# Mutating a nanobody against a bacterial MmcQ/YjbR family protein

The starting design was a 115-residue nanobody modelled on the strands and loops of its target, a bacterial MmcQ/YjbR family DNA-binding protein. Every structure and every verdict on binding here came from computation, not experiment.

Target: MNIETLQTICSAFPKVTEDIKWGDHLCFLIGEKMFCVGSLSTNFTCSFKASDEDFVTLTERPSIIPAPYMARHKWVLIEEPSALTLQEWEFYVTKSYQLVKSKLPKKYQ

Starting design: QLQLVESGGGLVQAGGSMRLSCAASRNVDDYIMGWHRQAPGKQRELVAKIYGSDTYYADSVKGRFTISRDNTKNTVYLQMNSLKVEDTAVYYCAAWDIEKNRDYWGQGTQVTVSS

Here is the predicted structure of the unmutated complex.
């Protein structure tokens, strides 16, 4: 897992846009809301939104913590690529996209 | 709509200390607050950021600079110790609204470190 693989996963979802924030974060958005943020630094890290249940189970795993900037919104920080399998990456990033999209106006549904 | 006003800049001797303040026009609890700087002829770079109790520092300032906030005053601070000539720059306060992916910037305050 790296930033290019993350882009491939996120770009496959409908109506996704990208933005680079403060020079060091690639943000993936649906309806102007972020659902996934990857680091552009040499050490790849990634944050995404989790369900209430997944937030609890994921943050009990090694190298997965509540996101420092978004913990109260149930975002997690994956501190290294190996903290999730590629199948888990696809699953949780997809679920984050669906969670954020579900709260948007009908035109995004 | 959100306004940020920096203060506290000026001239300081190398090895000295200075504290910058950033006053926000309204509550910024939900924003990532940050300090950026731009030295002459260089690109603007992130210096430090804070959300709640979580902080980040650029490698060039770790151990010398401290970011903090007082949410009751809608104010963010940058304490700069052991200042070097290389710290000379215009310092900008910024706020990032993560949910809307929108940021706001102050006008900047000059910090000049003399040898």

Numbering runs sequentially along each chain, not by an antibody scheme. Target W22 lay against binder I32, H36, L46, K49, A94 and W96, and target Y69 against binder I32, K49 and Y51. In CDR3, W96, I98 and N101 covered target M34. Salt bridges joined binder D30, K49 and D103 to target R72, D24 and K21, respectively. Each variant was compared with the parent, the best design up to that point.

## Variant 1: I32V

I32V, in CDR1, was predicted to be harmless. Isoleucine had rested against target W22 and Y69, but the smaller valine could not be placed reliably, leaving its contacts uncertain. The parent kept I32.

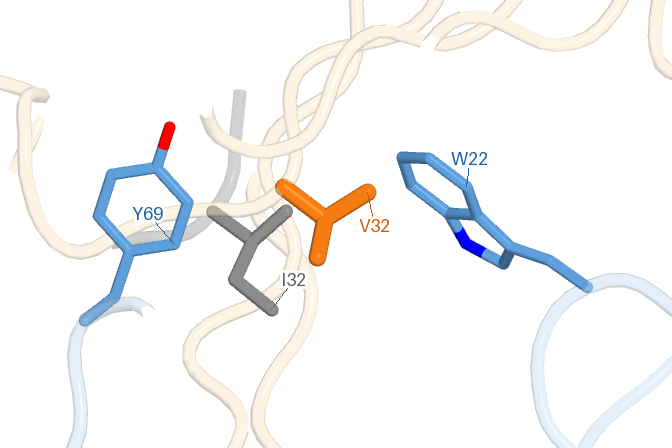
I32V, with the old side chain gray, the new one orange, and target W22 and Y69 blue. Here and below, any dashes link polar atoms that lie close in one sampled model; some don't hold up in repeat predictions, and the text doesn't count them.

## Variant 2: D54E/Y56F

Predicted affinity held steady with D54E/Y56F in CDR2. D54 had grazed target P68 and Y69, and the longer glutamate settled against P68. Binder position 56 skimmed target Y69 with or without its hydroxyl. Neither mutation was retained.

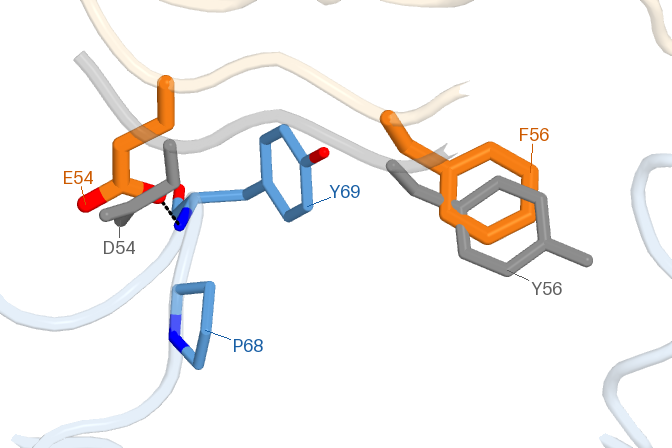
D54E/Y56F with target P68 and Y69.

## Variant 3: Y51E

Y51E, in CDR2, was predicted to boost binding greatly. The tyrosine had leaned on target Y69 and hydrogen-bonded to target R72. Glutamate kept the Y69 contact and bonded to target H25 instead, despite lying near the like charge of target D24.

The pose shifted too. Binder K49 gained a hydrogen bond to the target W22 backbone, the binder G52 backbone bonded to target Y69, and binder E99 reached target H73. Binder W96 lost target M34, while N101 lost target D19 and L29. The new bonds around CDR2 plausibly outweighed these costs. This variant became the parent.

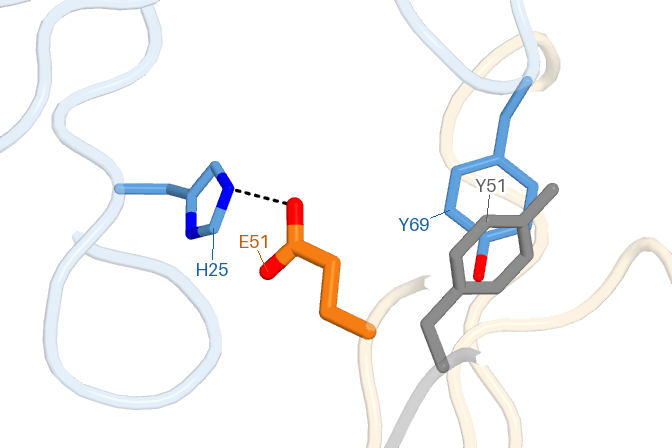
Y51E with target H25 and Y69, the old binder overlaid on the new pose.

## Variant 4: R102Y

With R102Y in CDR3, predicted affinity decreased. Neither residue made lasting contact with the target. Elsewhere, binder W96 regained target M34 and binder E99 formed a salt bridge with target K49, so the contacts did not explain the decline. R102 stayed.

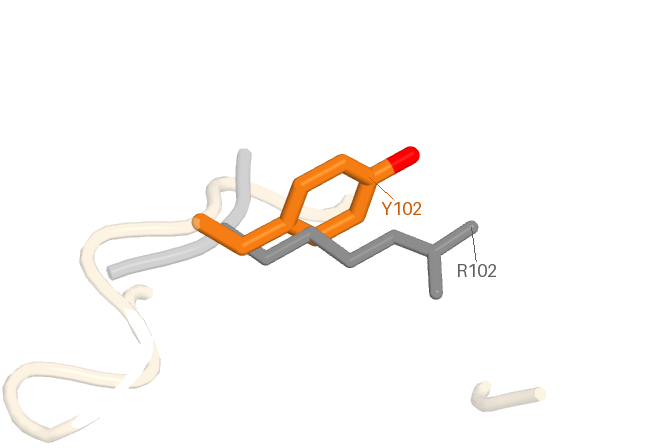
R102Y, with no target residue near enough to draw.

## Variant 5: G34R/E51M

G34R/E51M, spanning CDR1 and CDR2, was predicted to diminish binding sharply. Binder G34 had lightly touched target W22, and E51 had bonded to target H25. Neither replacement had a dependable modelled position. Arginine may have crowded W22, and methionine lacks glutamate's carboxylate, but their effects could not be separated. Both were dropped.

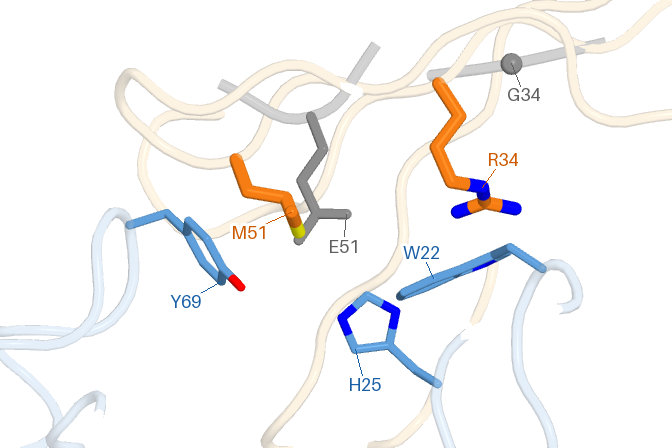
G34R/E51M with target W22, H25 and Y69.

## Variant 6: I98P

The CDR3 mutation I98P was predicted to be harmful. Isoleucine had pressed against target M70, whereas proline only brushed target M34, Y69 and M70. Reduced hydrophobic contact or a more constrained backbone could account for the result. I98 was kept.

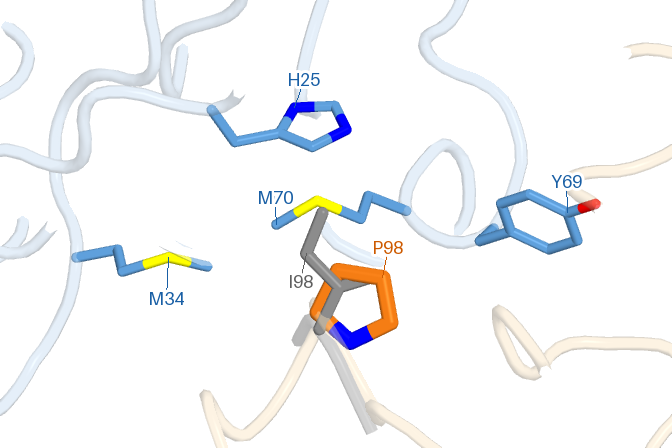
I98P with target H25, M34, Y69 and M70.

## Variant 7: D103E

Predicted affinity increased with D103E in CDR3. Glutamate preserved the aspartate's salt bridge to target K21 and hydrogen bond to target W22, and also packed against W22. The extra methylene apparently added contact without sacrificing the charge pair. D103E joined Y51E in the parent.

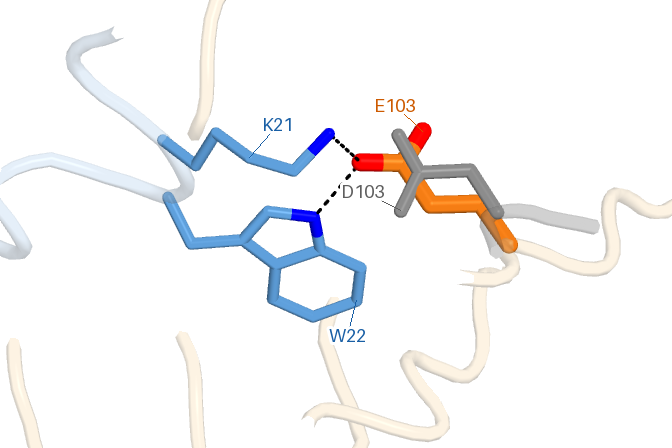
D103E with target K21 and W22.

## Variant 8: E99D

E99D, in CDR3, was predicted to be very harmful. Glutamate had lain against target M70 and H73, while aspartate made only glancing contact with these and target K33, M34, K49 and W75. Binder K49 also lost its bond to the target W22 backbone, although binder E51 no longer sat close to target D24. The shorter acid seemed poorly seated in this version of the loop, and the parent stood.

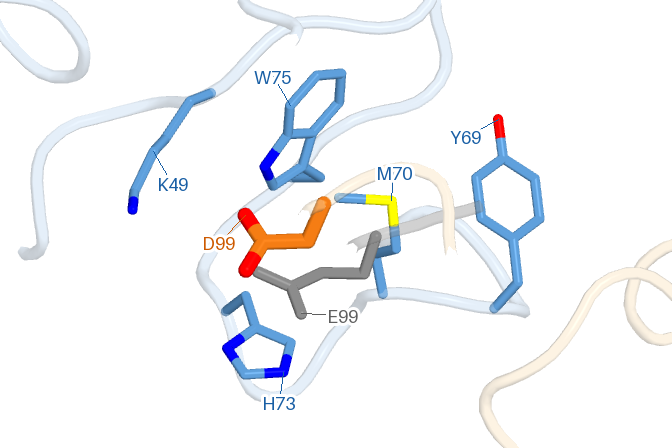
E99D with target K49, Y69, M70, H73 and W75.

## Variant 9: I98P/E99D

Combined in CDR3, I98P/E99D was predicted to diminish binding. In this parent I98 contacted target M34 and M70, and proline retained only M70. D99 lost the glutamate's M70 contact but stayed against target H73 and hydrogen-bonded to it. Thinner coverage of the methionines may have outweighed that bond. The pair was not kept.

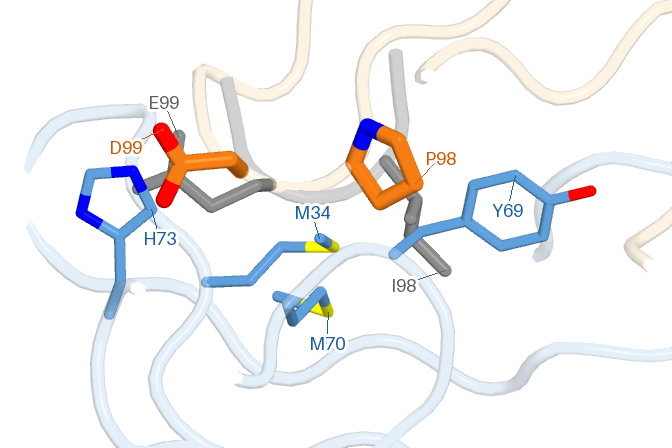
I98P/E99D with target M34, Y69, M70 and H73.

## Variant 10: Y31F/E51F

Predicted affinity decreased steeply with Y31F/E51F, in CDR1 and CDR2. Binder position 31 lost its faint contact with target Y69. F51 lay against target P68 and Y69 but gave up the glutamate's bond to target H25. The backbone hydrogen bonds linking binder K49 to target W22 and binder G52 to target Y69 also disappeared, though binder N101 gained target L29. Lost polar contacts were a likely cause, but this variant isolated neither mutation. The parent was unchanged.

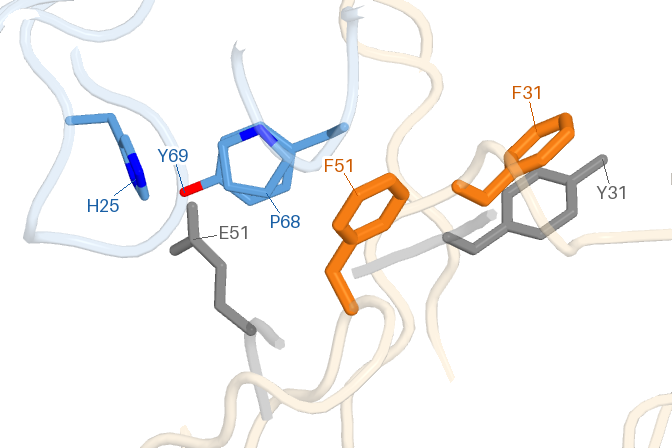
Y31F/E51F with target H25, P68 and Y69.

## Variant 11: E99D/K100E

E99D/K100E, in CDR3, was predicted to be helpful. Where E99 had rested on target M70 and H73, D99 kept the H73 contact, formed a salt bridge with target K49 and hydrogen-bonded to target H73 and W75. K100 had scarcely reached target K33, whereas E100 engaged it through a salt bridge and a backbone hydrogen bond. Binder D30, Y56 and I98 gained packing against target R72, D24 and W75, respectively.

Since E99D alone had fared badly in the same parent, K100E made the difference in that setting, perhaps by turning repulsion from K33 into an attraction that seated the loop. K100E was not tried by itself. Both mutations entered the parent.

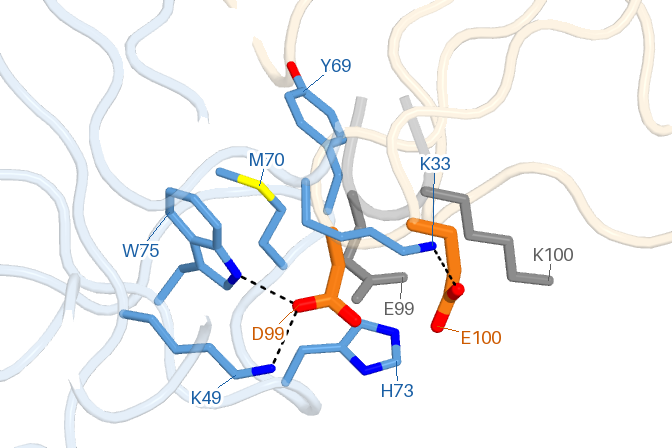
E99D/K100E with target K33, K49, Y69, M70, H73 and W75.

## Variant 12: E51F

On its own, E51F in CDR2 was predicted to diminish binding greatly. The ring again met target P68 and Y69 but could not replace the hydrogen bond to target H25. Binder Y56 lost its packing on target G23 and D24, as did binder D30 on target R72, while binder N101 gained target L29. Nonpolar contact appeared a poor substitute here, and E51 stayed.

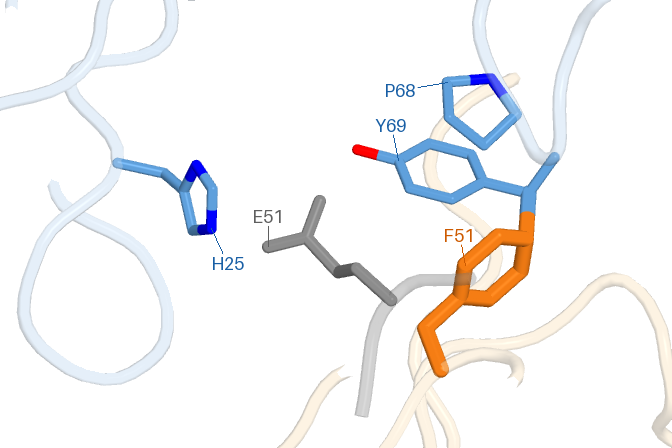
E51F with target H25, P68 and Y69.

## Variant 13: Y56N

Y56N, in CDR2, left predicted affinity about the same. Tyrosine had covered target G23 and D24, and the smaller asparagine only grazed D24, suggesting that the ring's packing contributed little. The parent kept Y56.

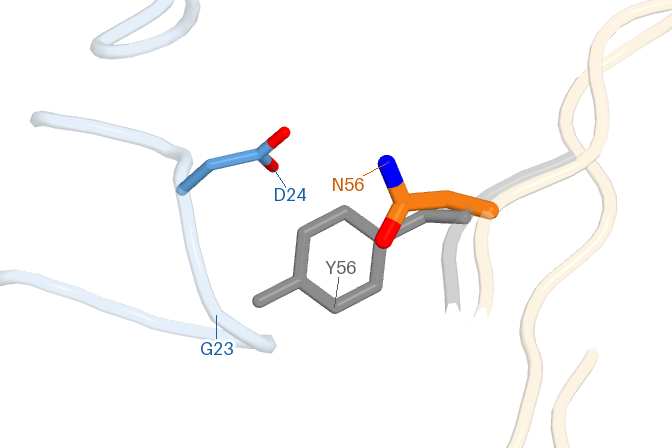
Y56N with target G23 and D24.

## Variant 14: E51D

With E51D in CDR2, predicted affinity decreased sharply. Aspartate still touched target Y69 and avoided the like charge of target D24, but lost the bond to target H25. Binder K49 lost its bond to the target W22 backbone, and binder Y56 its packing on target G23 and D24. Charge alone seemed insufficient without glutamate's reach, and E51 was retained.

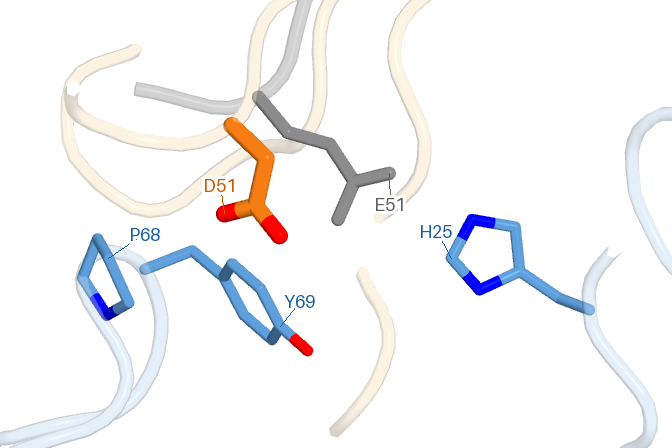
E51D with target H25, P68 and Y69.

## Variant 15: E51Y

E51Y, restoring the starting CDR2 residue, was predicted to be very harmful. Tyrosine kept contact with target Y69 but made no bond to target H25. Packing was also lost between binder Y56 and target G23 and D24, and between binder I98 and target W75. This supported the inference that E51 helped position the wider interface. The reversion was discarded.

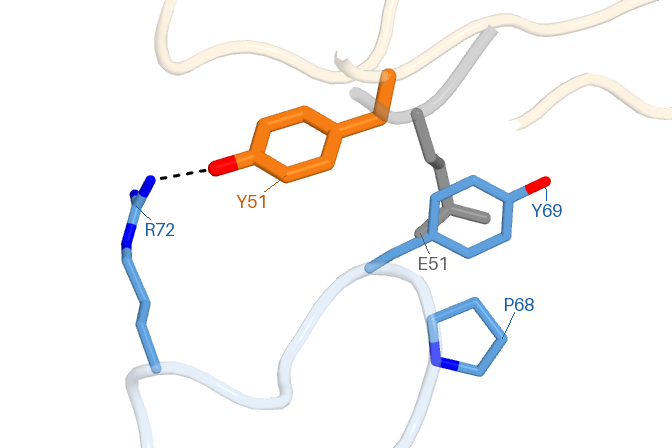
E51Y with target P68, Y69 and R72, the old binder overlaid on the new pose.

## Variant 16: Y56R

The CDR2 mutation Y56R was predicted to be harmless. Arginine exchanged the tyrosine's packing on target G23 and D24 for a salt bridge with D24. As with asparagine, the position seemed tolerant, and the parent remained.

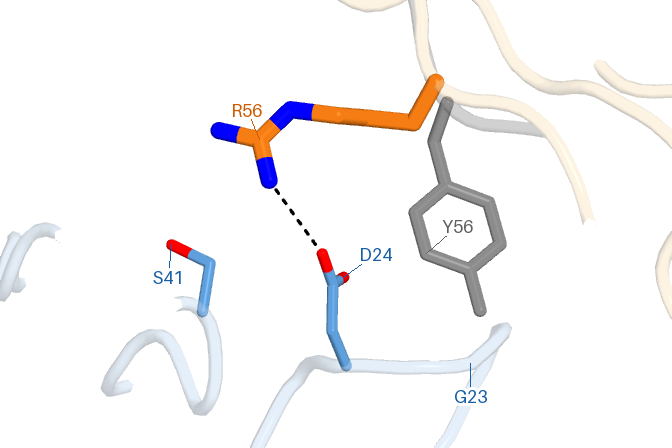
Y56R with target G23, D24 and S41.

## Final design: Y51E/E99D/K100E/D103E

The best design carried Y51E/E99D/K100E/D103E. Its predicted affinity increased greatly over the start, with moderate confidence in the modelled interface.

Final design: QLQLVESGGGLVQAGGSMRLSCAASRNVDDYIMGWHRQAPGKQRELVAKIEGSDTYYADSVKGRFTISRDNTKNTVYLQMNSLKVEDTAVYYCAAWDIDENREYWGQGTQVTVSS

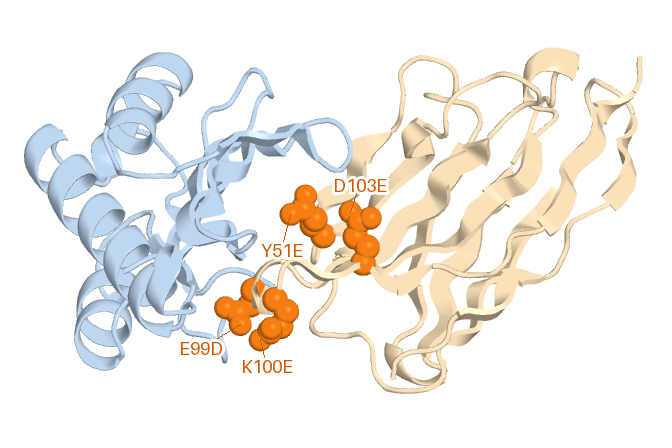
The final complex, with the target pale blue, the binder pale orange and the Y51E/E99D/K100E/D103E side chains as orange spheres.

## What the predictions favored

The favored interface surrounded target W22 with binder I32, H36, L46, K49, A94 and W96, and laid hydrophobic I98 against target M34, M70 and W75. Most of the W22 cluster was never varied, so its role rested on contacts alone. The clearest preference was glutamate at binder position 51, long enough to bond to target H25 while touching target Y69.

Around that core, the predictions favored binder acids facing target bases: D30 at R72, E103 at K21, and D99 together with E100 at K49 and K33. Binder position 56 accepted varied side chains, and position 32 tolerated valine. The predictions disfavored aromatics or aspartate at binder position 51, the G34R/E51M pair, proline at 98, tyrosine at 102, and D99 without E100 beside it.